# Side-chain replacements in a nanobody against beta-hydroxyacyl-ACP dehydratase

The target is beta-hydroxyacyl-ACP dehydratase from Gammaproteobacteria.

Target sequence: MDFRVPADHPSLPGHFPGRPVVPGVVLLDRVLEAIEAEGAPVGALRLPQAKFLRPLLPEETARIELQTQERRWRFRIFRGDELIASGEVAAE

Starting nanobody, numbered sequentially along the chain: QVQLVESGGGLVQAGGSLRLSCAASGFTSGLLLMAWFRRAPGKEREFVAAISWSERLKFYTDSVKGRFTISRDHAKNTVSLQMNSLRPEDTAVYYCAADNGAQVAFGPEDFAYWGQGTRVTVSA

This is the structural model for those sequences.
Amino acid sequence: MDFRVPADHPSLPGHFPGRPVVPGVVLLDRVLEAIEAEGAPVGALRLPQAKFLRPLLPEETARIELQTQERRWRFRIFRGDELIASGEVAAE
Amino acid sequence: QVQLVESGGGLVQAGGSLRLSCAASGFTSGLLLMAWFRRAPGKEREFVAAISWSERLKFYTDSVKGRFTISRDHAKNTVSLQMNSLRPEDTAVYYCAADNGAQVAFGPEDFAYWGQGTRVTVSA
């Protein structure tokens, strides 16, 4: 799933004055959207691991890759070929 | 300044229910992750539940799954914790916490803002 966070996104104020960066919570919201698009309803979640390796700036295009294994989703988020975040979400 | 004020604590019998509420004020934006923690007598603060601003992401510690439900109301700037099927081991001071959500982690050190706490006592 490709996505872009616009420069006027309401999460950006306070993140950070003079250098807006897409917050990790917003990236996880997009991962959840990608999981729901595969048809899995989402209730309570666990986050066994999440790593935010590089900042994503507003207006940059990012791509989510999911590996689904029953009630676990491994995710990777890329900007071009560069890995910017990765982790695992589990339903329960 | 950001202020978090908890309410709804009290005494309840085992098997009963309580609803905690946390009113947030003084912030404009950027507090994208809100949580409940608790501290039992003689123990450290532990994570209970968290919710994102979008309400799409909800997280629970294993011991409360299926019994507790976190929710938020943007119109009232509140976060709530519905606690059902309460047990004596749920007895604790419950704290509302908030953070900007740049990272997503659930230790006490990962949250920037804290309420004063509300006491919940579950009797046998």

All structures and outcomes described here are computed predictions, and none has been measured.

## p.Leu32Ile + p.Asn100Glu

The variant p.Leu32Ile + p.Asn100Glu is predicted to bind far worse than the starting design, which remains the current lead. Binder Leu32, in CDR1, rests against target Ser11, His15, Pro23 and Val25, while binder Asn100, in CDR3, touches that histidine and hydrogen-bonds to it through its own backbone. Altered branching or the new charge may disturb this patch, but the variant cannot be placed reliably.

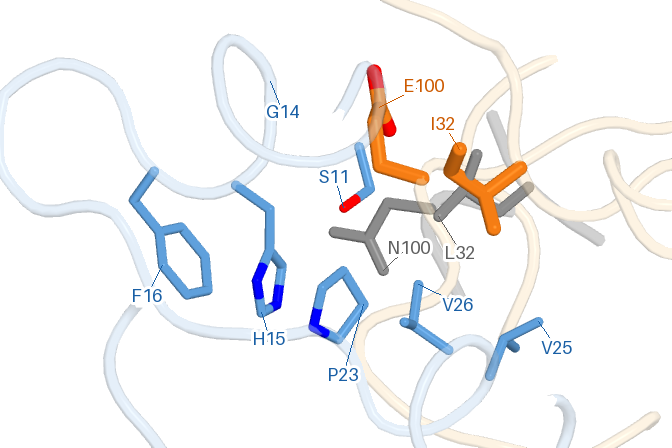
p.Leu32Ile + p.Asn100Glu near target Ser11, His15 and Pro23, with old side chains gray, new ones orange and target residues blue. Dashes in these pictures mark polar contacts in a single prediction; only those that persist from model to model count as bonds in the text.

## p.Ser29Thr + p.Asn100Glu

Combining p.Ser29Thr + p.Asn100Glu is predicted to destabilize the complex greatly, leaving no dependable structure. Binder Ser29, in CDR1, only grazes target Pro10 and Pro13. Both variants so far put glutamate beside target His15, suggesting that a carboxylate suits this site poorly, although neither isolates it.

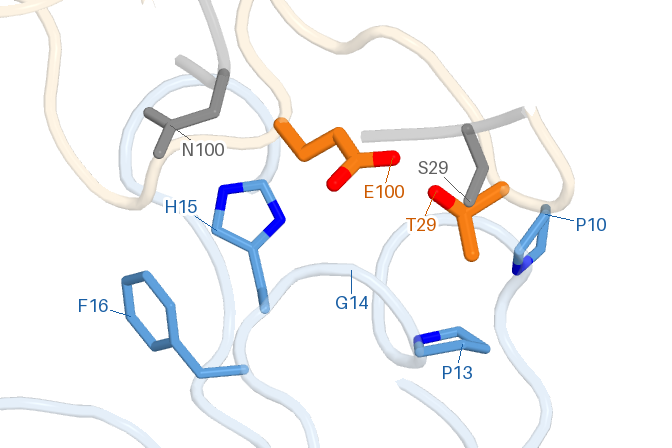
p.Ser29Thr + p.Asn100Glu with target Pro10, Pro13 and His15.

## p.Leu32Gly + p.Gln103Tyr

With p.Leu32Gly + p.Gln103Tyr, the modelled interface deteriorates. Glycine removes the binder side chain that covers target Pro23 and Val25, and tyrosine enlarges the CDR3 residue lying against target Phe52. Lost packing is a plausible cause, though the new contacts are uncertain.

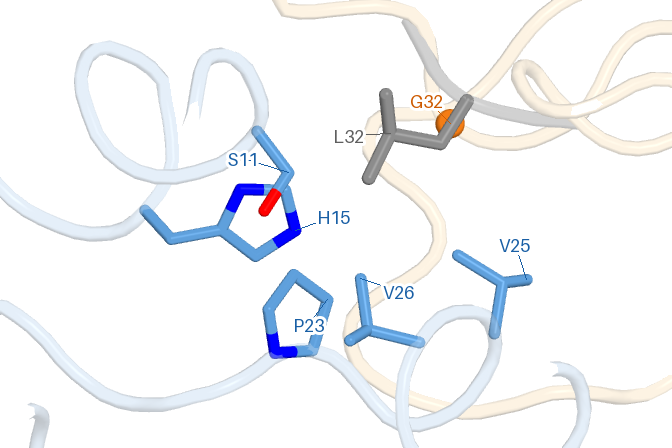
p.Leu32Gly beside target Ser11, His15, Pro23 and Val25.

## p.Leu57Tyr + p.Gly101Val

The pair p.Leu57Tyr + p.Gly101Val is predicted to impair binding severely. Binder Leu57, in CDR2, nestles among target Leu28, Asp29 and Leu32, and binder Gly101, in CDR3, forms main-chain hydrogen bonds with target Gly24 and Val25. No convincing arrangement emerges for the variant. Tyrosine may crowd the target helix, or valine may obstruct the close backbone approach that glycine allows.

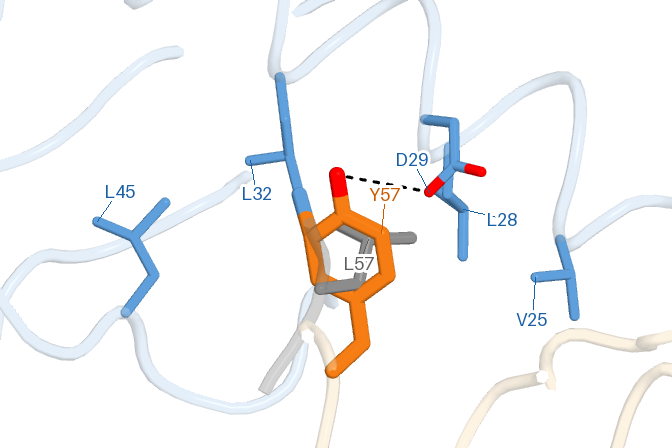
p.Leu57Tyr with target Leu28, Asp29 and Leu32.

## p.Asn100Thr + p.Val104Ile

A binder carrying p.Asn100Thr + p.Val104Ile is predicted to bind more weakly, and its position is unresolved. Binder Val104, in CDR3, sits in a hydrophobic patch formed by target Val25, Leu28, Leu47 and Phe52. Isoleucine preserves the chemistry but may exceed the available space. Threonine near target His15 could also contribute.

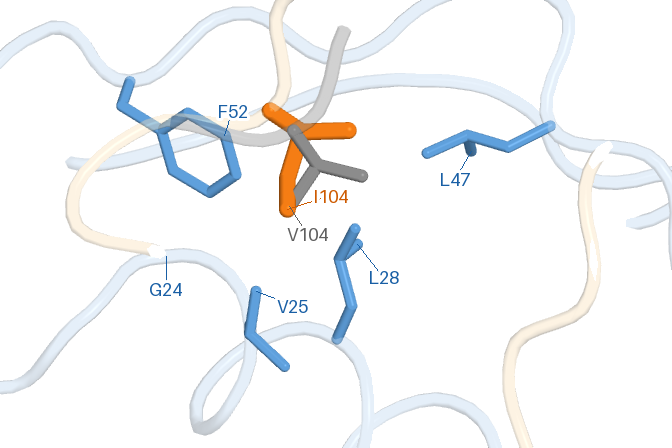
p.Val104Ile among target Val25, Leu28, Leu47 and Phe52.

## p.Leu33Asp + p.Ser54Gly + p.Phe59Ala

The modelled interface deteriorates sharply with p.Leu33Asp + p.Ser54Gly + p.Phe59Ala. In the binder's CDR2, Ser54 hydrogen-bonds to target Asp29, and Phe59 lies across target Leu45, Arg46 and Leu47. The replacements remove both hydroxyl and ring, and add a charge where binder Leu33 brushes target Val25. Any of these could explain why the variant finds no clear placement.

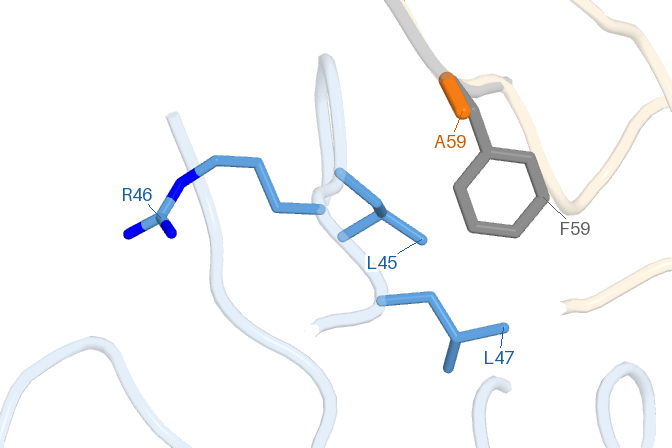
p.Phe59Ala, superimposed on the current lead's pose, with target Leu45, Arg46 and Leu47.

## p.Ser52Met + p.Asn100Tyr + p.Gly101Asn

Together, p.Ser52Met + p.Asn100Tyr + p.Gly101Asn are predicted to destabilize the complex strongly. Binder Ser52, in CDR2, just reaches target Val25 and Asp29, while the two CDR3 residues make backbone hydrogen bonds to target His15, Gly24 and Val25. All three side chains grow, so crowding is a reasonable inference, though there is no reliable structure to confirm it.

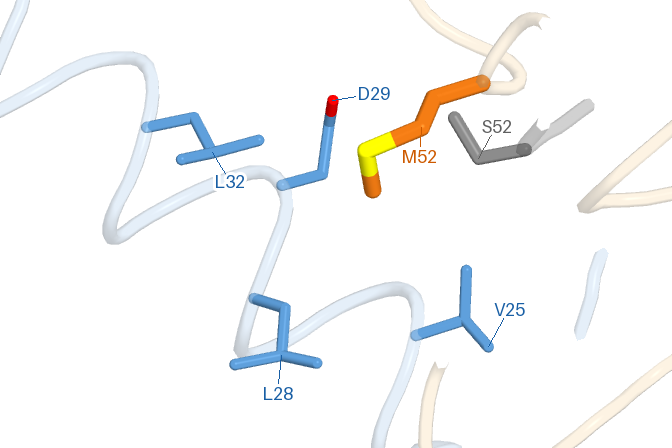
p.Ser52Met facing target Val25, Leu28, Asp29 and Leu32.

## p.Ser29Ile + p.Phe59Asp

The variant p.Ser29Ile + p.Phe59Asp is predicted to bind worse, so the starting design is still the current lead. Binder Ser29 makes little contact, whereas binder Phe59 covers the target loop from Leu45 to Leu47. The new geometry is uncertain, but a short, charged aspartate is probably a poor partner for those leucines.

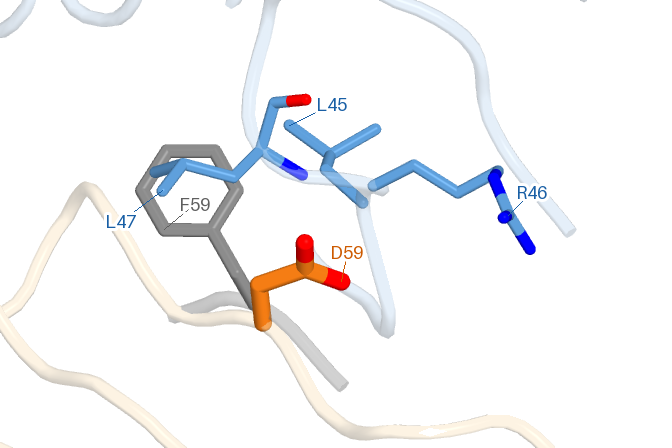
p.Phe59Asp beside target Leu45, Arg46 and Leu47.

## p.Leu32Asn + p.Ala102Met

The combination p.Leu32Asn + p.Ala102Met is predicted to improve binding and becomes the current lead. Binder Asn32 still touches target Ser11 and Val25, and its amide adds a hydrogen bond to the Ser11 backbone that leucine's side chain cannot make. Binder Met102, in CDR3, keeps the main-chain bond to target Gly24 and extends onto nonpolar Val21 and Pro23. Either replacement could supply the gain.

Elsewhere, binder Phe59 reaches target Pro48. Binder Lys58 and Asn100 lose their backbone bonds to target Leu45 and His15, respectively, and binder Tyr60 leaves target Ala44.

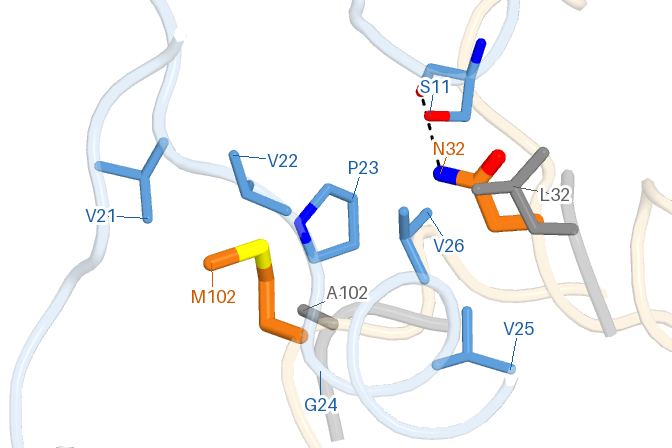
p.Leu32Asn + p.Ala102Met with target Ser11, Val21, Pro23 and Val25.

## p.Asn100Thr + p.Gln103Tyr + p.Ala105Arg

Predicted binding is essentially unchanged by p.Asn100Thr + p.Gln103Tyr + p.Ala105Arg, and the variant is not kept. Binder Thr100 skims target Pro23 and Val25 as asparagine does, and binder Tyr103 preserves the contact with target Phe52. Neither residue at CDR3 position 105 engages the target steadily. This tolerance points toward p.Leu32Gly and p.Val104Ile as the liabilities in their earlier pairs, although the background now differs.

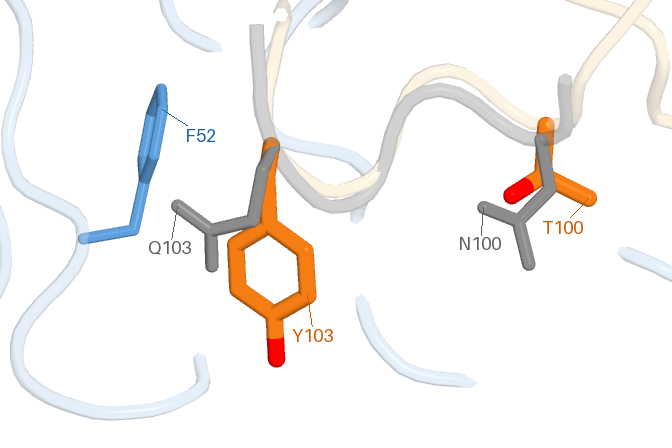
p.Asn100Thr + p.Gln103Tyr shown with target Phe52.

## p.Gly30Ser + p.Trp53Leu + p.Lys58Thr

With p.Gly30Ser + p.Trp53Leu + p.Lys58Thr, the nanobody is predicted to bind more tightly, and all three replacements enter the current lead. Where binder Gly30 hardly meets target Ser11, serine settles against it, hydrogen-bonds to the target Pro10 backbone and makes a main-chain bond with Pro13. In CDR2, binder Leu53 retains tryptophan's contact with target Pro10 and adds Ser11.

Binder Thr58 gives up a faint contact with target Leu45, while binder Ser29 gains one with target Gly14. A closer fit around the target's Pro10 to Gly14 loop may explain the benefit, but no single replacement can be credited.

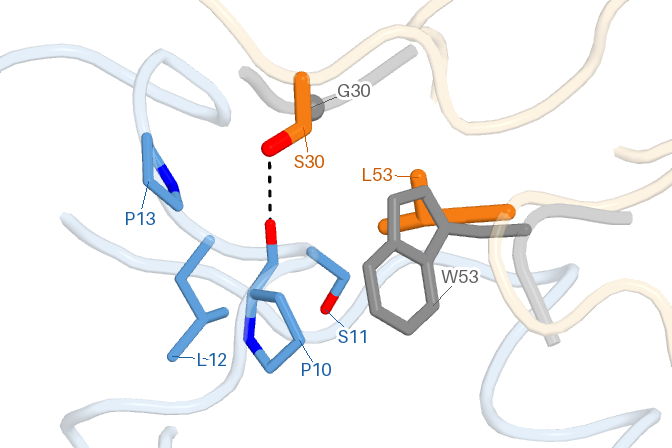
p.Gly30Ser + p.Trp53Leu along target Pro10, Ser11, Leu12 and Pro13.

## p.Ser52Val + p.Phe59Val

The pair p.Ser52Val + p.Phe59Val is predicted to impair binding greatly and yields no trustworthy complex. Valine may be too short to replace binder Phe59 against target Leu47 and Pro48. At binder position 52, it puts a branched, nonpolar group in place of a hydroxyl near target Asp29, which may also be costly.

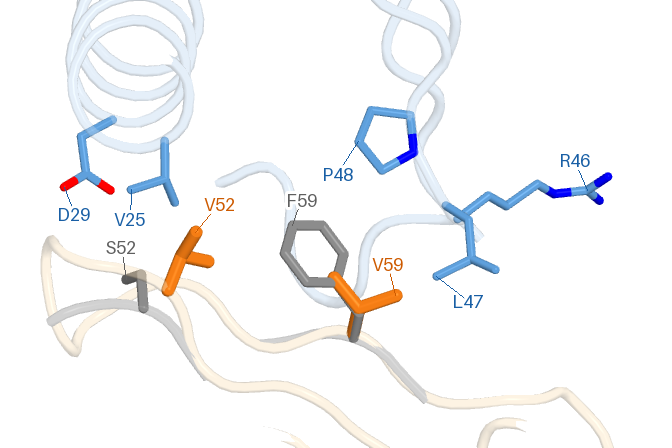
p.Ser52Val + p.Phe59Val, overlaid on the current lead's pose, with target Val25, Asp29, Leu47 and Pro48.

## p.Asn32Pro + p.Leu57Asp

The variant p.Asn32Pro + p.Leu57Asp is predicted to bind far more weakly, with no settled orientation. Proline removes the binder amide that bonds to target Ser11 and restricts the CDR1 backbone. Binder Asp57 would bring negative charge against target Leu28, Asp29 and Leu32, plausibly exchanging hydrophobic packing for repulsion.

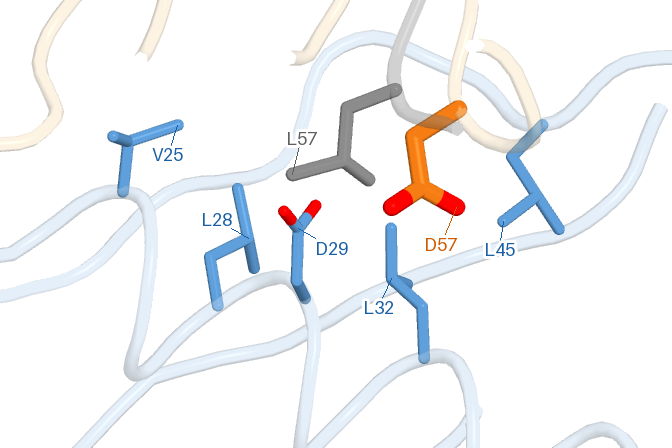
p.Leu57Asp near target Leu28, Asp29 and Leu32.

## p.Ser30Leu + p.Asn100Leu

The modelled interface deteriorates with p.Ser30Leu + p.Asn100Leu. Binder Leu30 loses serine's hydrogen bonds to target Pro10 and Pro13 and instead touches Gly14, which binder Ser29 no longer reaches. In the current lead's model, binder Asn100 bonds to the target Gly14 backbone and once more to His15, whereas leucine keeps only the packing against that histidine. Nonpolar contact appears not to compensate for the lost hydrogen bonds.

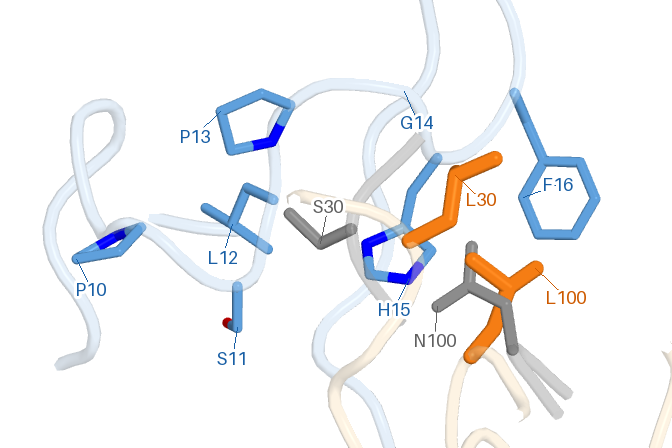
p.Ser30Leu + p.Asn100Leu along the target loop from Pro10 to Phe16.

## p.Ser54Glu + p.Gln103Val

Introducing p.Ser54Glu + p.Gln103Val is predicted to destabilize the complex severely, and the new contacts cannot be assigned. Binder Ser54 hydrogen-bonds to target Asp29, which would probably repel a glutamate. Binder Gln103 here both touches target Phe52 and bonds to its backbone, and valine's side chain cannot supply that bond.

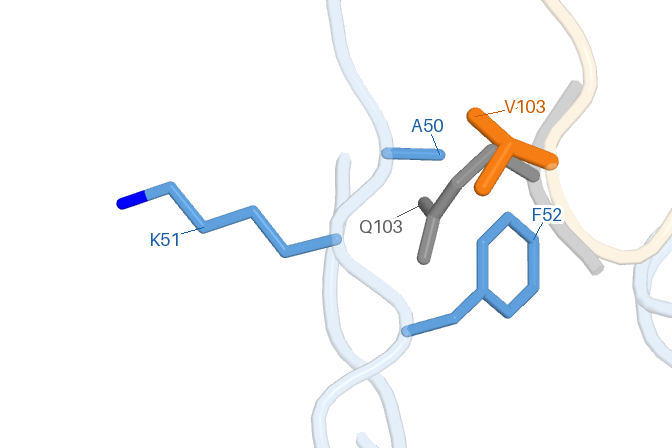
p.Gln103Val beside target Ala50, Lys51 and Phe52.

## p.Asn32Gly + p.Ser52Asp + p.Phe106Trp

A binder with p.Asn32Gly + p.Ser52Asp + p.Phe106Trp is predicted to bind much worse. Glycine deletes the side chain bonded to target Ser11, and aspartate adds like charge near target Asp29. Tryptophan may be too large where binder Phe106, in CDR3, meets target Leu47 and Pro48. The variant has no well-defined pose, and these possible causes cannot be separated.

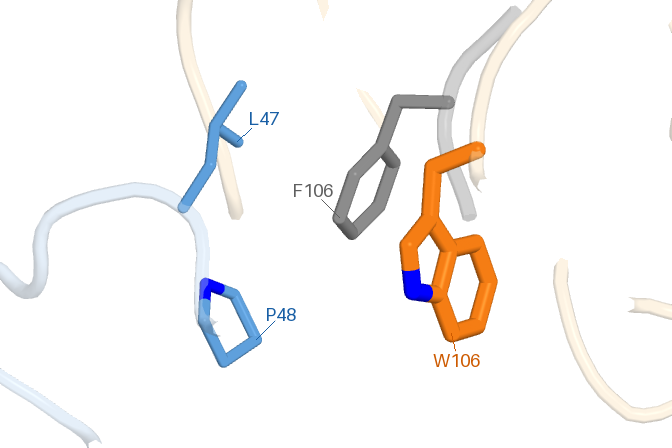
p.Phe106Trp, placed on the current lead's pose, with target Leu47 and Pro48.

## p.Ser29Pro + p.Ala105Arg

The pair p.Ser29Pro + p.Ala105Arg is predicted to stabilize the complex and is carried forward. Contacts at these positions do not explain the gain: binder Pro29 touches target Gly14 as serine does, and binder Arg105, like alanine, has no steady partner. Nearby, binder Asn32 gains a hydrogen bond to target His15. Proline may favor a suitable CDR1 shape, but it is not tested alone.

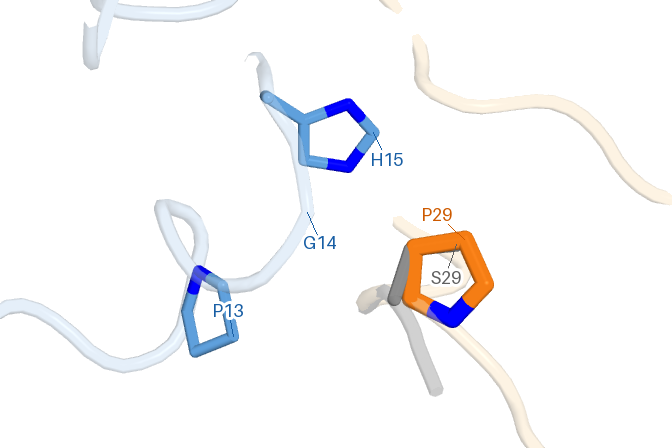
p.Ser29Pro beside target Pro13, Gly14 and His15.

## The resulting design and the target's preferences

The best design overall carries p.Ser29Pro + p.Gly30Ser + p.Leu32Asn + p.Trp53Leu + p.Lys58Thr + p.Ala102Met + p.Ala105Arg. It is predicted to bind far better than the start, with moderate confidence in its modelled interface.

Final sequence: QVQLVESGGGLVQAGGSLRLSCAASGFTPSLNLMAWFRRAPGKEREFVAAISLSERLTFYTDSVKGRFTISRDHAKNTVSLQMNSLRPEDTAVYYCAADNGMQVRFGPEDFAYWGQGTRVTVSA

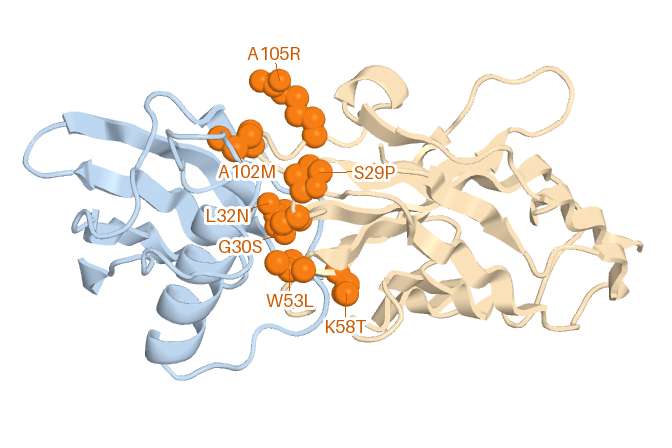
The whole final complex, with the target pale blue, the binder pale orange and side chains that differ from the start as orange spheres.

Along the target loop from Pro10 to His15, the predictions favor small polar side chains that hydrogen-bond to the backbone, as binder Ser30 and Asn32 do, flanked by packing from binder Pro29 and Leu53. In CDR3, they favor Gly101 for main-chain bonding to target Gly24 and Val25, and the long, nonpolar Met102 against target Phe16, Val21 and Pro23.

The favored hydrophobic contacts pair compact binder Val104 with target Val25, Leu28 and Phe52, binder Leu57 with target Leu28 and Leu32, and aromatic binder Phe59 and Phe106 with target Leu47 and Pro48. Acidic sites are met by donors or positive charges: binder Ser54 and Arg56 at target Asp29, the same arginine at target Glu36, and binder framework Lys65 at target Glu92.

Because the replacements come in groups, the cautions are inferences. The predictions disfavor acidic residues at binder positions 52, 54, 57, 59 and 100, larger side chains at 52 and 101, loss of the ring at 59, and removal of the hydrogen-bonding groups at 30 and 32.